Point mutations in a nanobody against a Fervidicoccus sulfur carrier subunit

The surface covered by the nanobody comprised one face of a helix, bearing aromatic, aliphatic and charged side chains, and a neighbouring glutamate-rich strand with nearby loops. It belonged to the molybdopterin synthase sulfur carrier subunit from Fervidicoccus. Nothing was tested at the bench, and all structures and effects on binding were computed.

Target sequence: MGADALKIRIRAFGLVKDLTGWDEKEEEVEDDLSVGELMRRIEFYYMRGARSEGLIVLVNGKRAPENQALKEGDEVAIIPPPSGG

Starting nanobody sequence: QVQLVESGGGLVRPGGSLRLSCAASGSTFNINLMGWYRQAPGKQRELVARINDDGDTFYADSVKGRFTISRDNAKNAVYLQMNSLKPEDTAVYYCNAINPNRPLYAYWGQGTQVTVSS

Predicted complex (target, then binder):
């Protein structure tokens, strides 16, 4: 348990849910973690290294650039691209 | 709480070698992934190498064949042997570690400076 941990909520949809094995998960991350690095960790740890191209990442309902820093209480939605792409 | 301390950085001429060390300490050791990252001025931190508890390794393309990561589970330590160093390797090198209980939370060290210059 880290004194500086941020608590965030991650929601997985569609094939992302299938790969992670969960549809929603509360997680702790360190300060100043970017959306891009968070996604690399999720892909590595929860998606078994599978790369899902075209994933849509929303933070609190809005598209987020890779360099956006996460904040306490952020809700991160990971949405696969539409079928056919 | 896990604390990481890096050591072994310094100034070296091109073609030289350095060995970085990172020791993990704290109340509980259960670390399944340790790694080395680096950050040059004005650039984003990048992965250099990582090693899991089974000994499987990964290397960035820029360091393959020159750098070797290893770990000593009894000491909770990870090492980076850096050979054939180039000026482009100049950066602050950071050790990190992930406990599987918090798989999206990385513990980071303070960093150690590596400078490769004539």
């Amino acid at each position: 348990m880290g004194a500086d941990a941020l608590k965030i909520r991650i929601r997985a949809f569609g094939l992302v849910k299938d790969l992670t094995g969960w549809d929603e998960k509360e997680e702790e991350v360190e300060d100043d973690l970017s959306v891009g690095e968070l996604m690399r960790r999720i892909e590595f740890y929860y998606m078994r290294g599978a790369r899902s191209e075209g994933l849509i990442v929303l933070v609190n309902g809005k598209r987020a650039p890779e360099n956006q820093a996460l904040k306490e209480g952020d809700e991160v939605a990971i949405i696969p691209p539409p079928s056919g792409g | 709480q896990v604390q990481l301390v890096e050591s072994g950085g310094g100034l070296v001429r091109p073609g030289g070698s350095l060995r970085l060390s990172c020791a993990a300490s704290g109340s509980t050791f259960n670390i399944n992934l340790m790694g080395w990252y680096r950050q040059a001025p004005g650039k984003q931190r990048e992965l250099v190498a990582r090693i899991n508890d089974d000994g499987d390794t990964f290397y960035a393309d820029s360091v393959k064949g020159r750098f070797t990561i290893s770990r000593d589970n009894a000491k909770n330590a990870v090492y980076l042997q850096m050979n054939s160093l180039k000026p482009e390797d100049t950066a602050v090198y950071y050790c990190n570690a992930i406990n599987p209980n918090r798989p999206l939370y990385a513990y980071w060290g303070q960093g150690t400076q590596v400078t490769v210059s004539s």

Residues were numbered sequentially along each chain, without an antibody numbering scheme. Each candidate carried one mutation in the nanobody and was compared with the working design, the best sequence up to that point.

The first candidate carried Y105H in CDR3, where the binder's Tyr105 had packed against target Ala5, Glu28, Val29 and Glu30. The predicted result of taking on this mutation was a large loss of binding. The complex could no longer be modelled with confidence. The smaller, more polar histidine ring may have covered this stretch of strand and loop poorly.

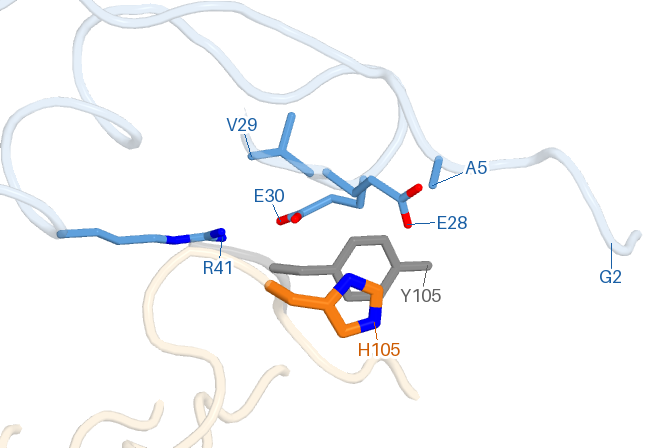
Y105H beside target Ala5, Glu28, Val29 and Glu30, with the old side chain in gray, the new one in orange and target residues in blue. Each close-up shows one of several predicted models, with close polar atoms joined by dashes; a bond that most other predictions lack is treated as absent in the text.

P103F replaced a CDR3 proline that lay against Tyr45 and Tyr46 of the target helix. Predicted binding worsened sharply, and no reliable binding geometry emerged. Phenylalanine could in principle stack with tyrosines, but it is much bulkier than proline and lacks the backbone restraint that may have shaped the loop.

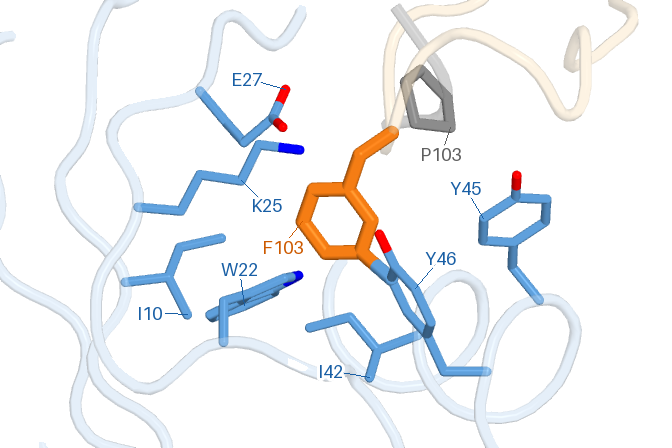
P103F with target Glu27, Ile42, Tyr45 and Tyr46.

P103T put threonine in place of the same proline beside the two target tyrosines. Computationally, this candidate bound less well than the working design, and its placement was uncertain. Threonine is close to proline in size, so bulk alone seemed an insufficient explanation for the sensitivity of this position.

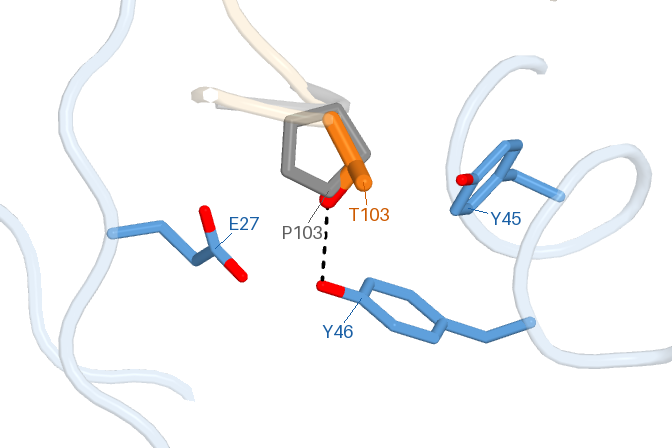
P103T with target Glu27, Tyr45 and Tyr46.

P103A reduced that proline, and its surface against target Tyr45 and Tyr46, to a methyl group. Versus the working design, it was predicted to bind worse. Again no dependable model resulted. With small, polar and aromatic replacements all unfavorable, the proline ring itself appeared to matter, and the starting sequence remained the working design.

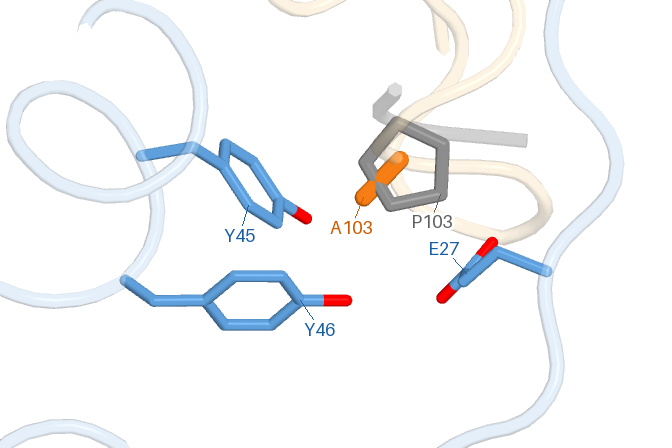
P103A with target Glu27, Tyr45 and Tyr46.

L33Q altered CDR1, where the binder's Leu33 had packed against target Phe44 and Tyr45. Carrying it, the nanobody was expected to attach more firmly. Gln33 only grazed those two rings, so additional packing did not account for the gain. A polar side chain of similar reach may have suited a partly exposed position better. L33Q was carried forward.

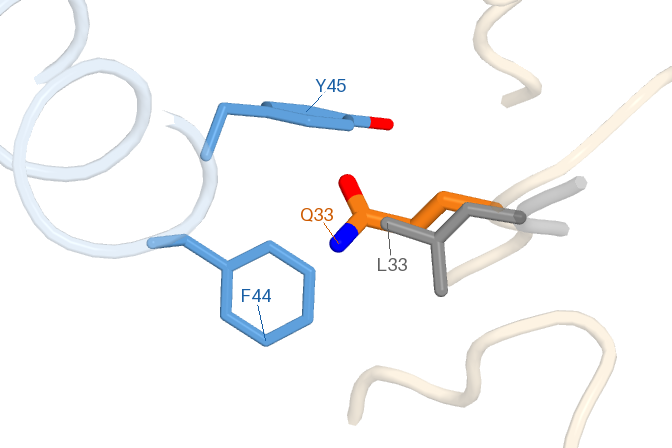
L33Q with target Phe44 and Tyr45.

Y105L substituted a branched aliphatic side chain for the tyrosine lying on target Ala5 and Glu28 to Glu30. This candidate showed reduced binding in the prediction. Leu105 kept all four neighbours and formed a backbone-to-backbone hydrogen bond with target Glu28. However, the binder's Leu104 lost contact with target Leu38, and its Trp108 lost a hydrogen bond to target Glu30. Removing the flat ring seemed to have shifted how the loop sat.

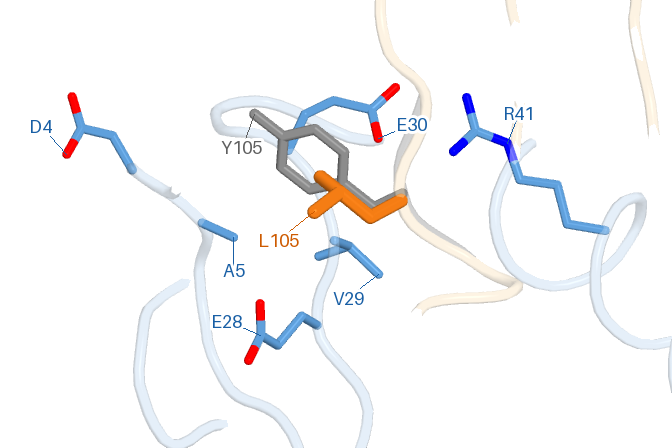
Y105L with target Ala5, Glu28, Val29 and Glu30.

N52G removed a CDR2 side chain that had only brushed target Phe44. The modelled result was essentially no change in binding. Gly52 made no lasting contact with the target, which suggested that the asparagine had contributed little. The working design kept Asn52.

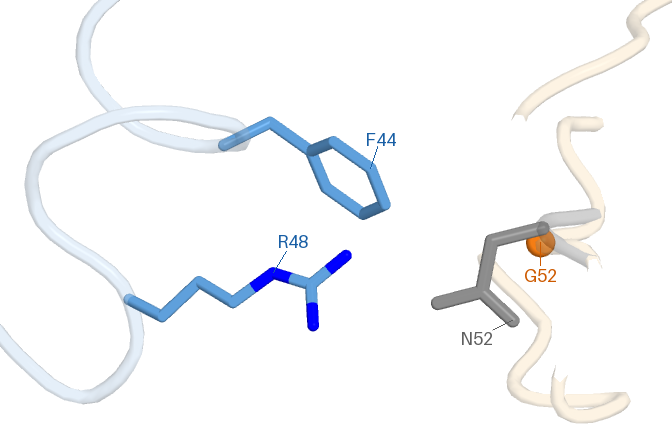
N52G with target Phe44 and Arg48.

Y105F removed just the hydroxyl from the ring that covered target Ala5, Glu28, Val29 and Glu30. Predicted binding held at about the same level. Phe105 packed against the same four residues, implying that the ring did the work and the hydroxyl was dispensable. With no clear gain, the mutation was not adopted.

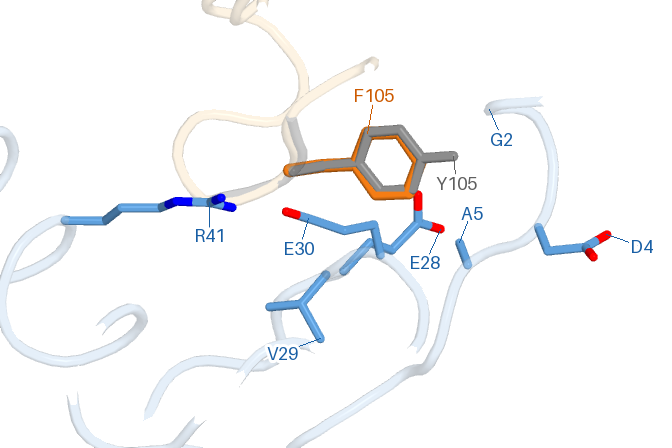
Y105F with target Ala5, Glu28, Val29 and Glu30.

Y105K introduced a positive charge where the tyrosine had rested on a patch including target Glu28 and Glu30. Computationally, the candidate compared very unfavorably with the working design. It could not be placed reliably on the target. Although lysine might have paired with either glutamate, a flexible charged chain apparently could not replace a broad packing surface.

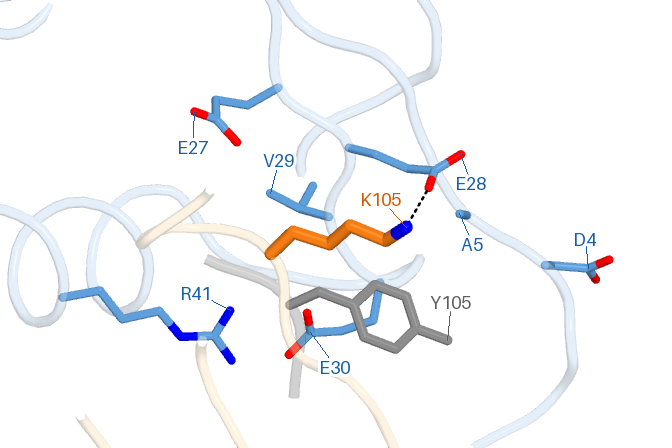
Y105K with target Ala5, Glu27, Glu28, Val29 and Glu30.

L104P changed the CDR3 residue with the widest reach. Leu104 had packed against target Glu27, Leu38, Arg41, Ile42 and Tyr46, and its backbone had hydrogen-bonded to Arg41. Versus the working design, the candidate was predicted to bind far worse, and it yielded no trustworthy complex. Proline probably could not reach as far between the target's strand and helix, and its restricted backbone may have upset the hydrogen bond.

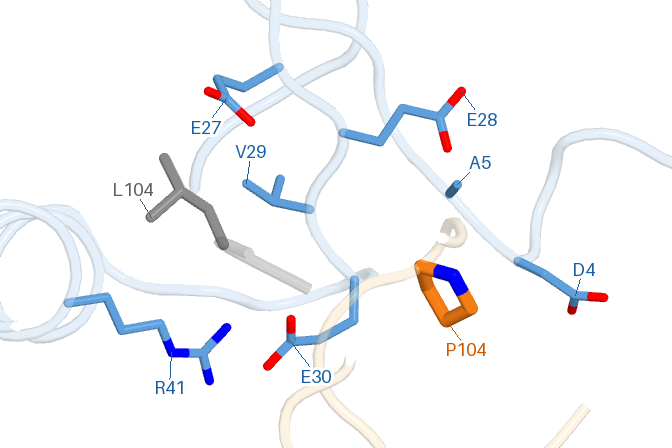
L104P laid onto the earlier design's pose, with target Glu27, Glu28, Val29 and Arg41.

Q33A shortened the CDR1 glutamine that had lightly touched target Phe44 and Tyr45. With it, the nanobody was expected to attach much less firmly. No convincing placement was found, and the slight contacts of Gln33 did not explain so large an effect. Since leucine and glutamine both outperformed alanine, the position may have needed a longer side chain, perhaps to support the adjacent binder loops.

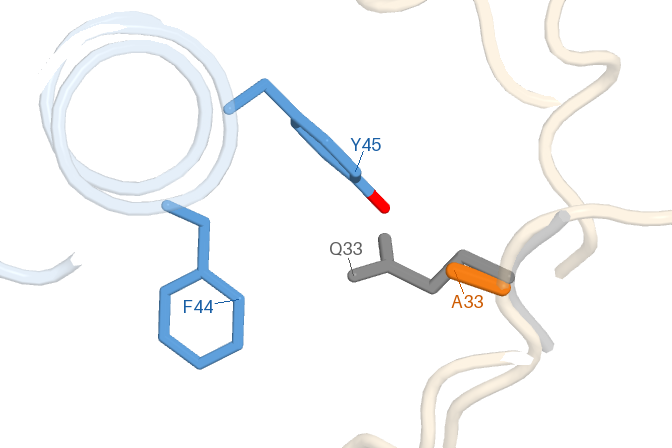
Q33A with target Phe44 and Tyr45.

Y105H was then evaluated in the presence of Gln33, again replacing the tyrosine on target Ala5 and Glu28 to Glu30. The candidate showed greatly reduced predicted binding. As before, its position on the target was unresolved, suggesting that the poor fit of histidine did not depend on the CDR1 change.

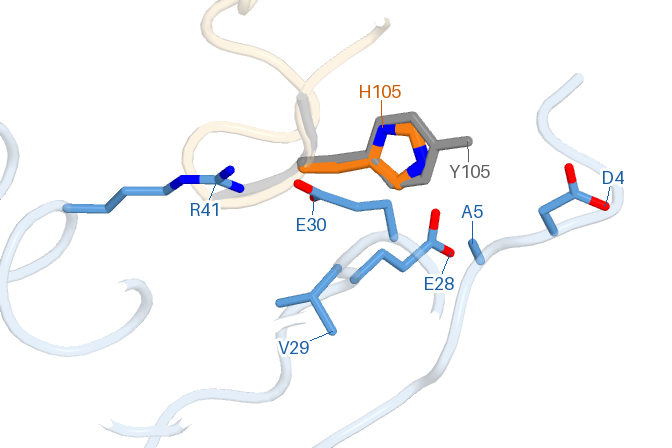
Y105H with target Ala5, Glu28, Val29, Glu30 and Arg41.

Y105W enlarged the aromatic side chain resting on those same four target residues. The computed result was a severe loss of binding, with no well-defined complex. Aromatic character was evidently not enough, and the fused rings of tryptophan may have been too wide for a site that accepted tyrosine and phenylalanine.

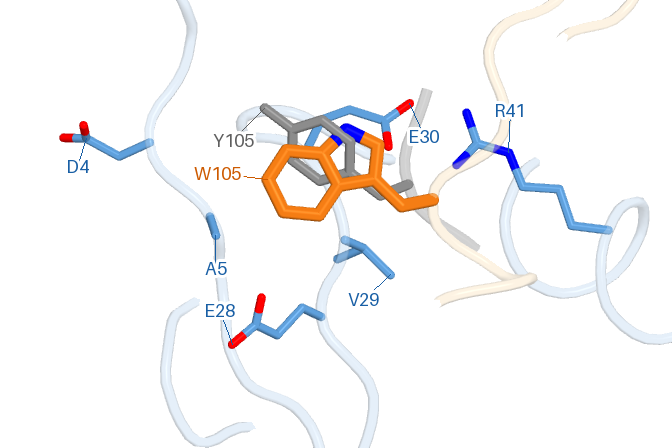
Y105W with target Asp4, Ala5, Glu28, Val29 and Glu30.

Y105M exchanged the ring on target Ala5, Glu28, Val29 and Glu30 for a flexible hydrophobic chain. Modelled binding worsened greatly. Met105 kept the first three contacts and made a backbone-to-backbone hydrogen bond with Glu28, but no longer packed on Glu30. The binder also lost the contact of Leu104 with target Leu38 and a salt bridge from Arg50 to target Glu37. As with leucine, the added hydrogen bond apparently did not compensate for a less well seated loop.

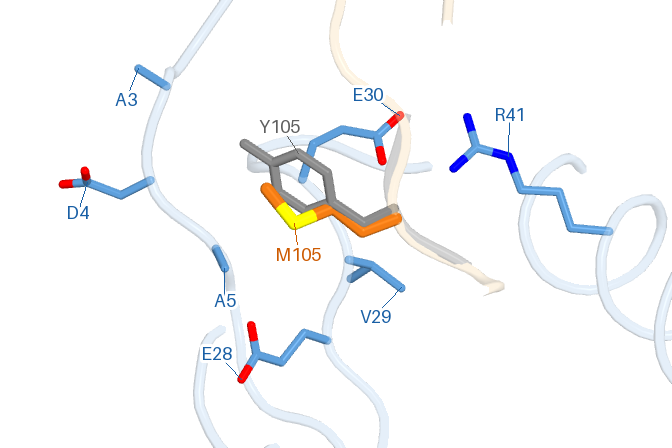
Y105M with target Ala5, Glu28, Val29 and Glu30.

R50Q neutralized the CDR2 arginine, which in the working design formed the salt bridge with target Glu37. Computationally, this candidate bound better than the working design. Gln50 made only glancing contact with target Phe44, so the immediate contacts did not explain the improvement. The target helix also carried Arg40 and Arg41, and removing a positive charge near them may have outweighed the lost ion pair. R50Q joined the working design.

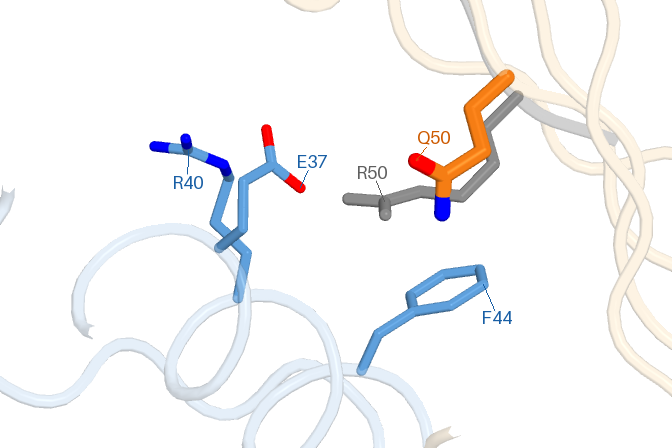
R50Q with target Glu37, Arg40 and Phe44.

N99L changed a CDR3 asparagine that had no persistent contact with the target. Versus the working design, the candidate was predicted to bind better. Leu99 also stayed clear of the target, and the binder's Pro103 lost its packing on target Tyr46. The contacts offered no explanation, although an indirect effect on the shape of CDR3 was possible. N99L was retained.

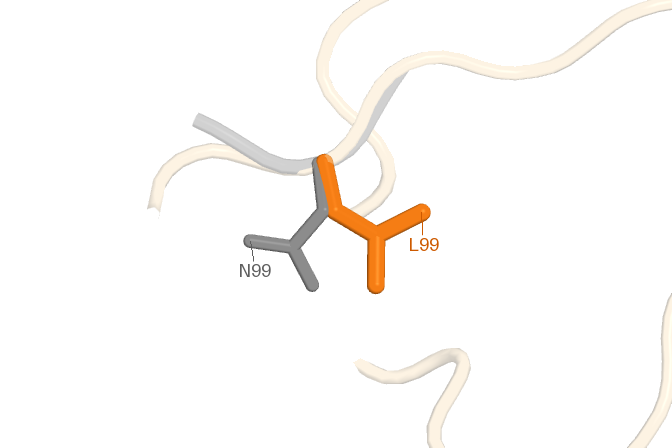
N99L, with no target residue close enough to be drawn.

P103R placed a long, charged side chain at the CDR3 proline, which by then packed only on target Tyr45. Carrying it, the nanobody was expected to attach far less firmly. Arg103 still packed on Tyr45, and the binder's Ile98 gained a contact with that residue too. A poor outcome despite preserved packing fitted the inference that proline acted mainly through loop shape.

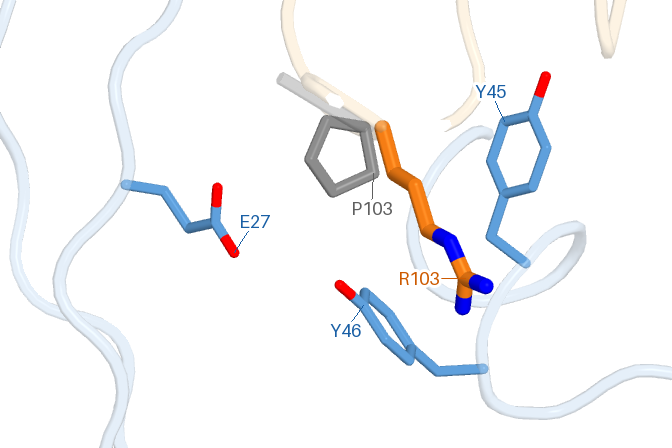
P103R with target Glu27, Tyr45 and Tyr46.

Y105F was evaluated again, now alongside L33Q+R50Q+N99L, with the tyrosine still lying on target Ala5 and Glu28 to Glu30. The candidate showed essentially unchanged predicted binding. Phe105 preserved all four contacts, again suggesting little role for the hydroxyl, and the working design kept Tyr105.

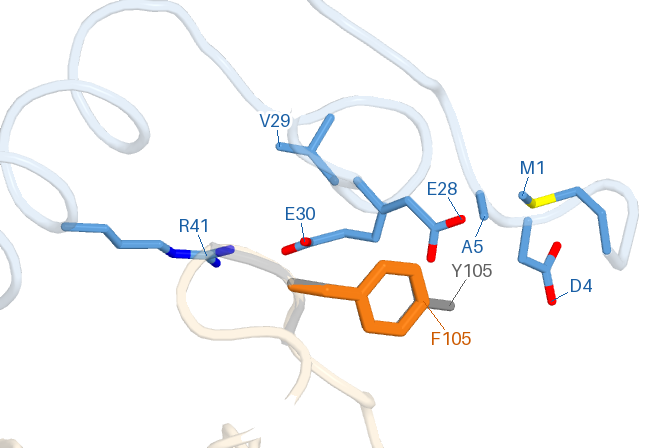
Y105F with target Ala5, Glu28, Val29, Glu30 and Arg41.

The best design overall carried L33Q+R50Q+N99L and was predicted to bind far better than the starting nanobody, with an interface modelled at moderate confidence.

Final nanobody sequence: QVQLVESGGGLVRPGGSLRLSCAASGSTFNINQMGWYRQAPGKQRELVAQINDDGDTFYADSVKGRFTISRDNAKNAVYLQMNSLKPEDTAVYYCNAILPNRPLYAYWGQGTQVTVSS

In the model of this complex, the binder's Gln33, Gln50 and Asn52 packed on target Phe44, and Gln50 hydrogen-bonded to target Arg40. Framework residues also met the helix, with Tyr37 hydrogen-bonding to target Glu37 and Leu47 packing on target Arg40. In CDR3, Ile98 lay against target Arg41, while Leu104 and Tyr105 had the same contacts as at the start.

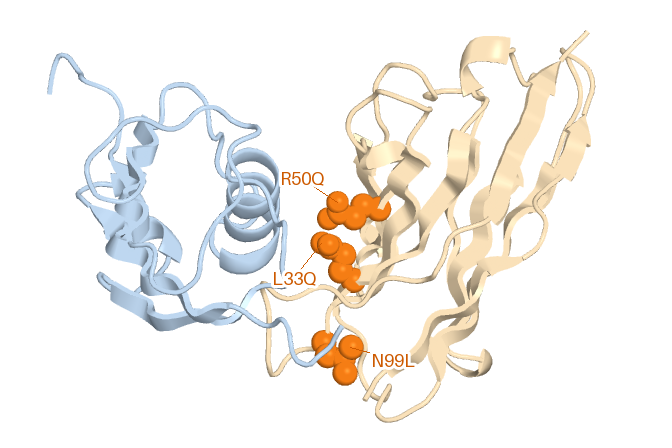
The whole final complex, with the target in pale blue, the binder in pale orange and the side chains that differ from the start as orange spheres.

Taken together, the predictions favored a binder anchored by three consecutive CDR3 residues: proline at 103 against target Tyr45, leucine at 104 between the target's strand and helix, and a six-membered aromatic ring, tyrosine or phenylalanine, at 105 over target Ala5 and Glu28 to Glu30. Around them, the binder's Arg102 paired with target Glu28, and its Ala106 backbone and Trp108 hydrogen-bonded to target Glu30, although those positions were never varied. Beside target Phe44 and Arg40, the predictions preferred neutral, polar glutamine at binder positions 33 and 50, while the side chain at 52 appeared dispensable. Leucine was favored over asparagine at 99 despite making no steady contact. The changes they disfavored were every tested replacement of Pro103, proline at 104, alanine at 33, and histidine, tryptophan, lysine, leucine or methionine at 105.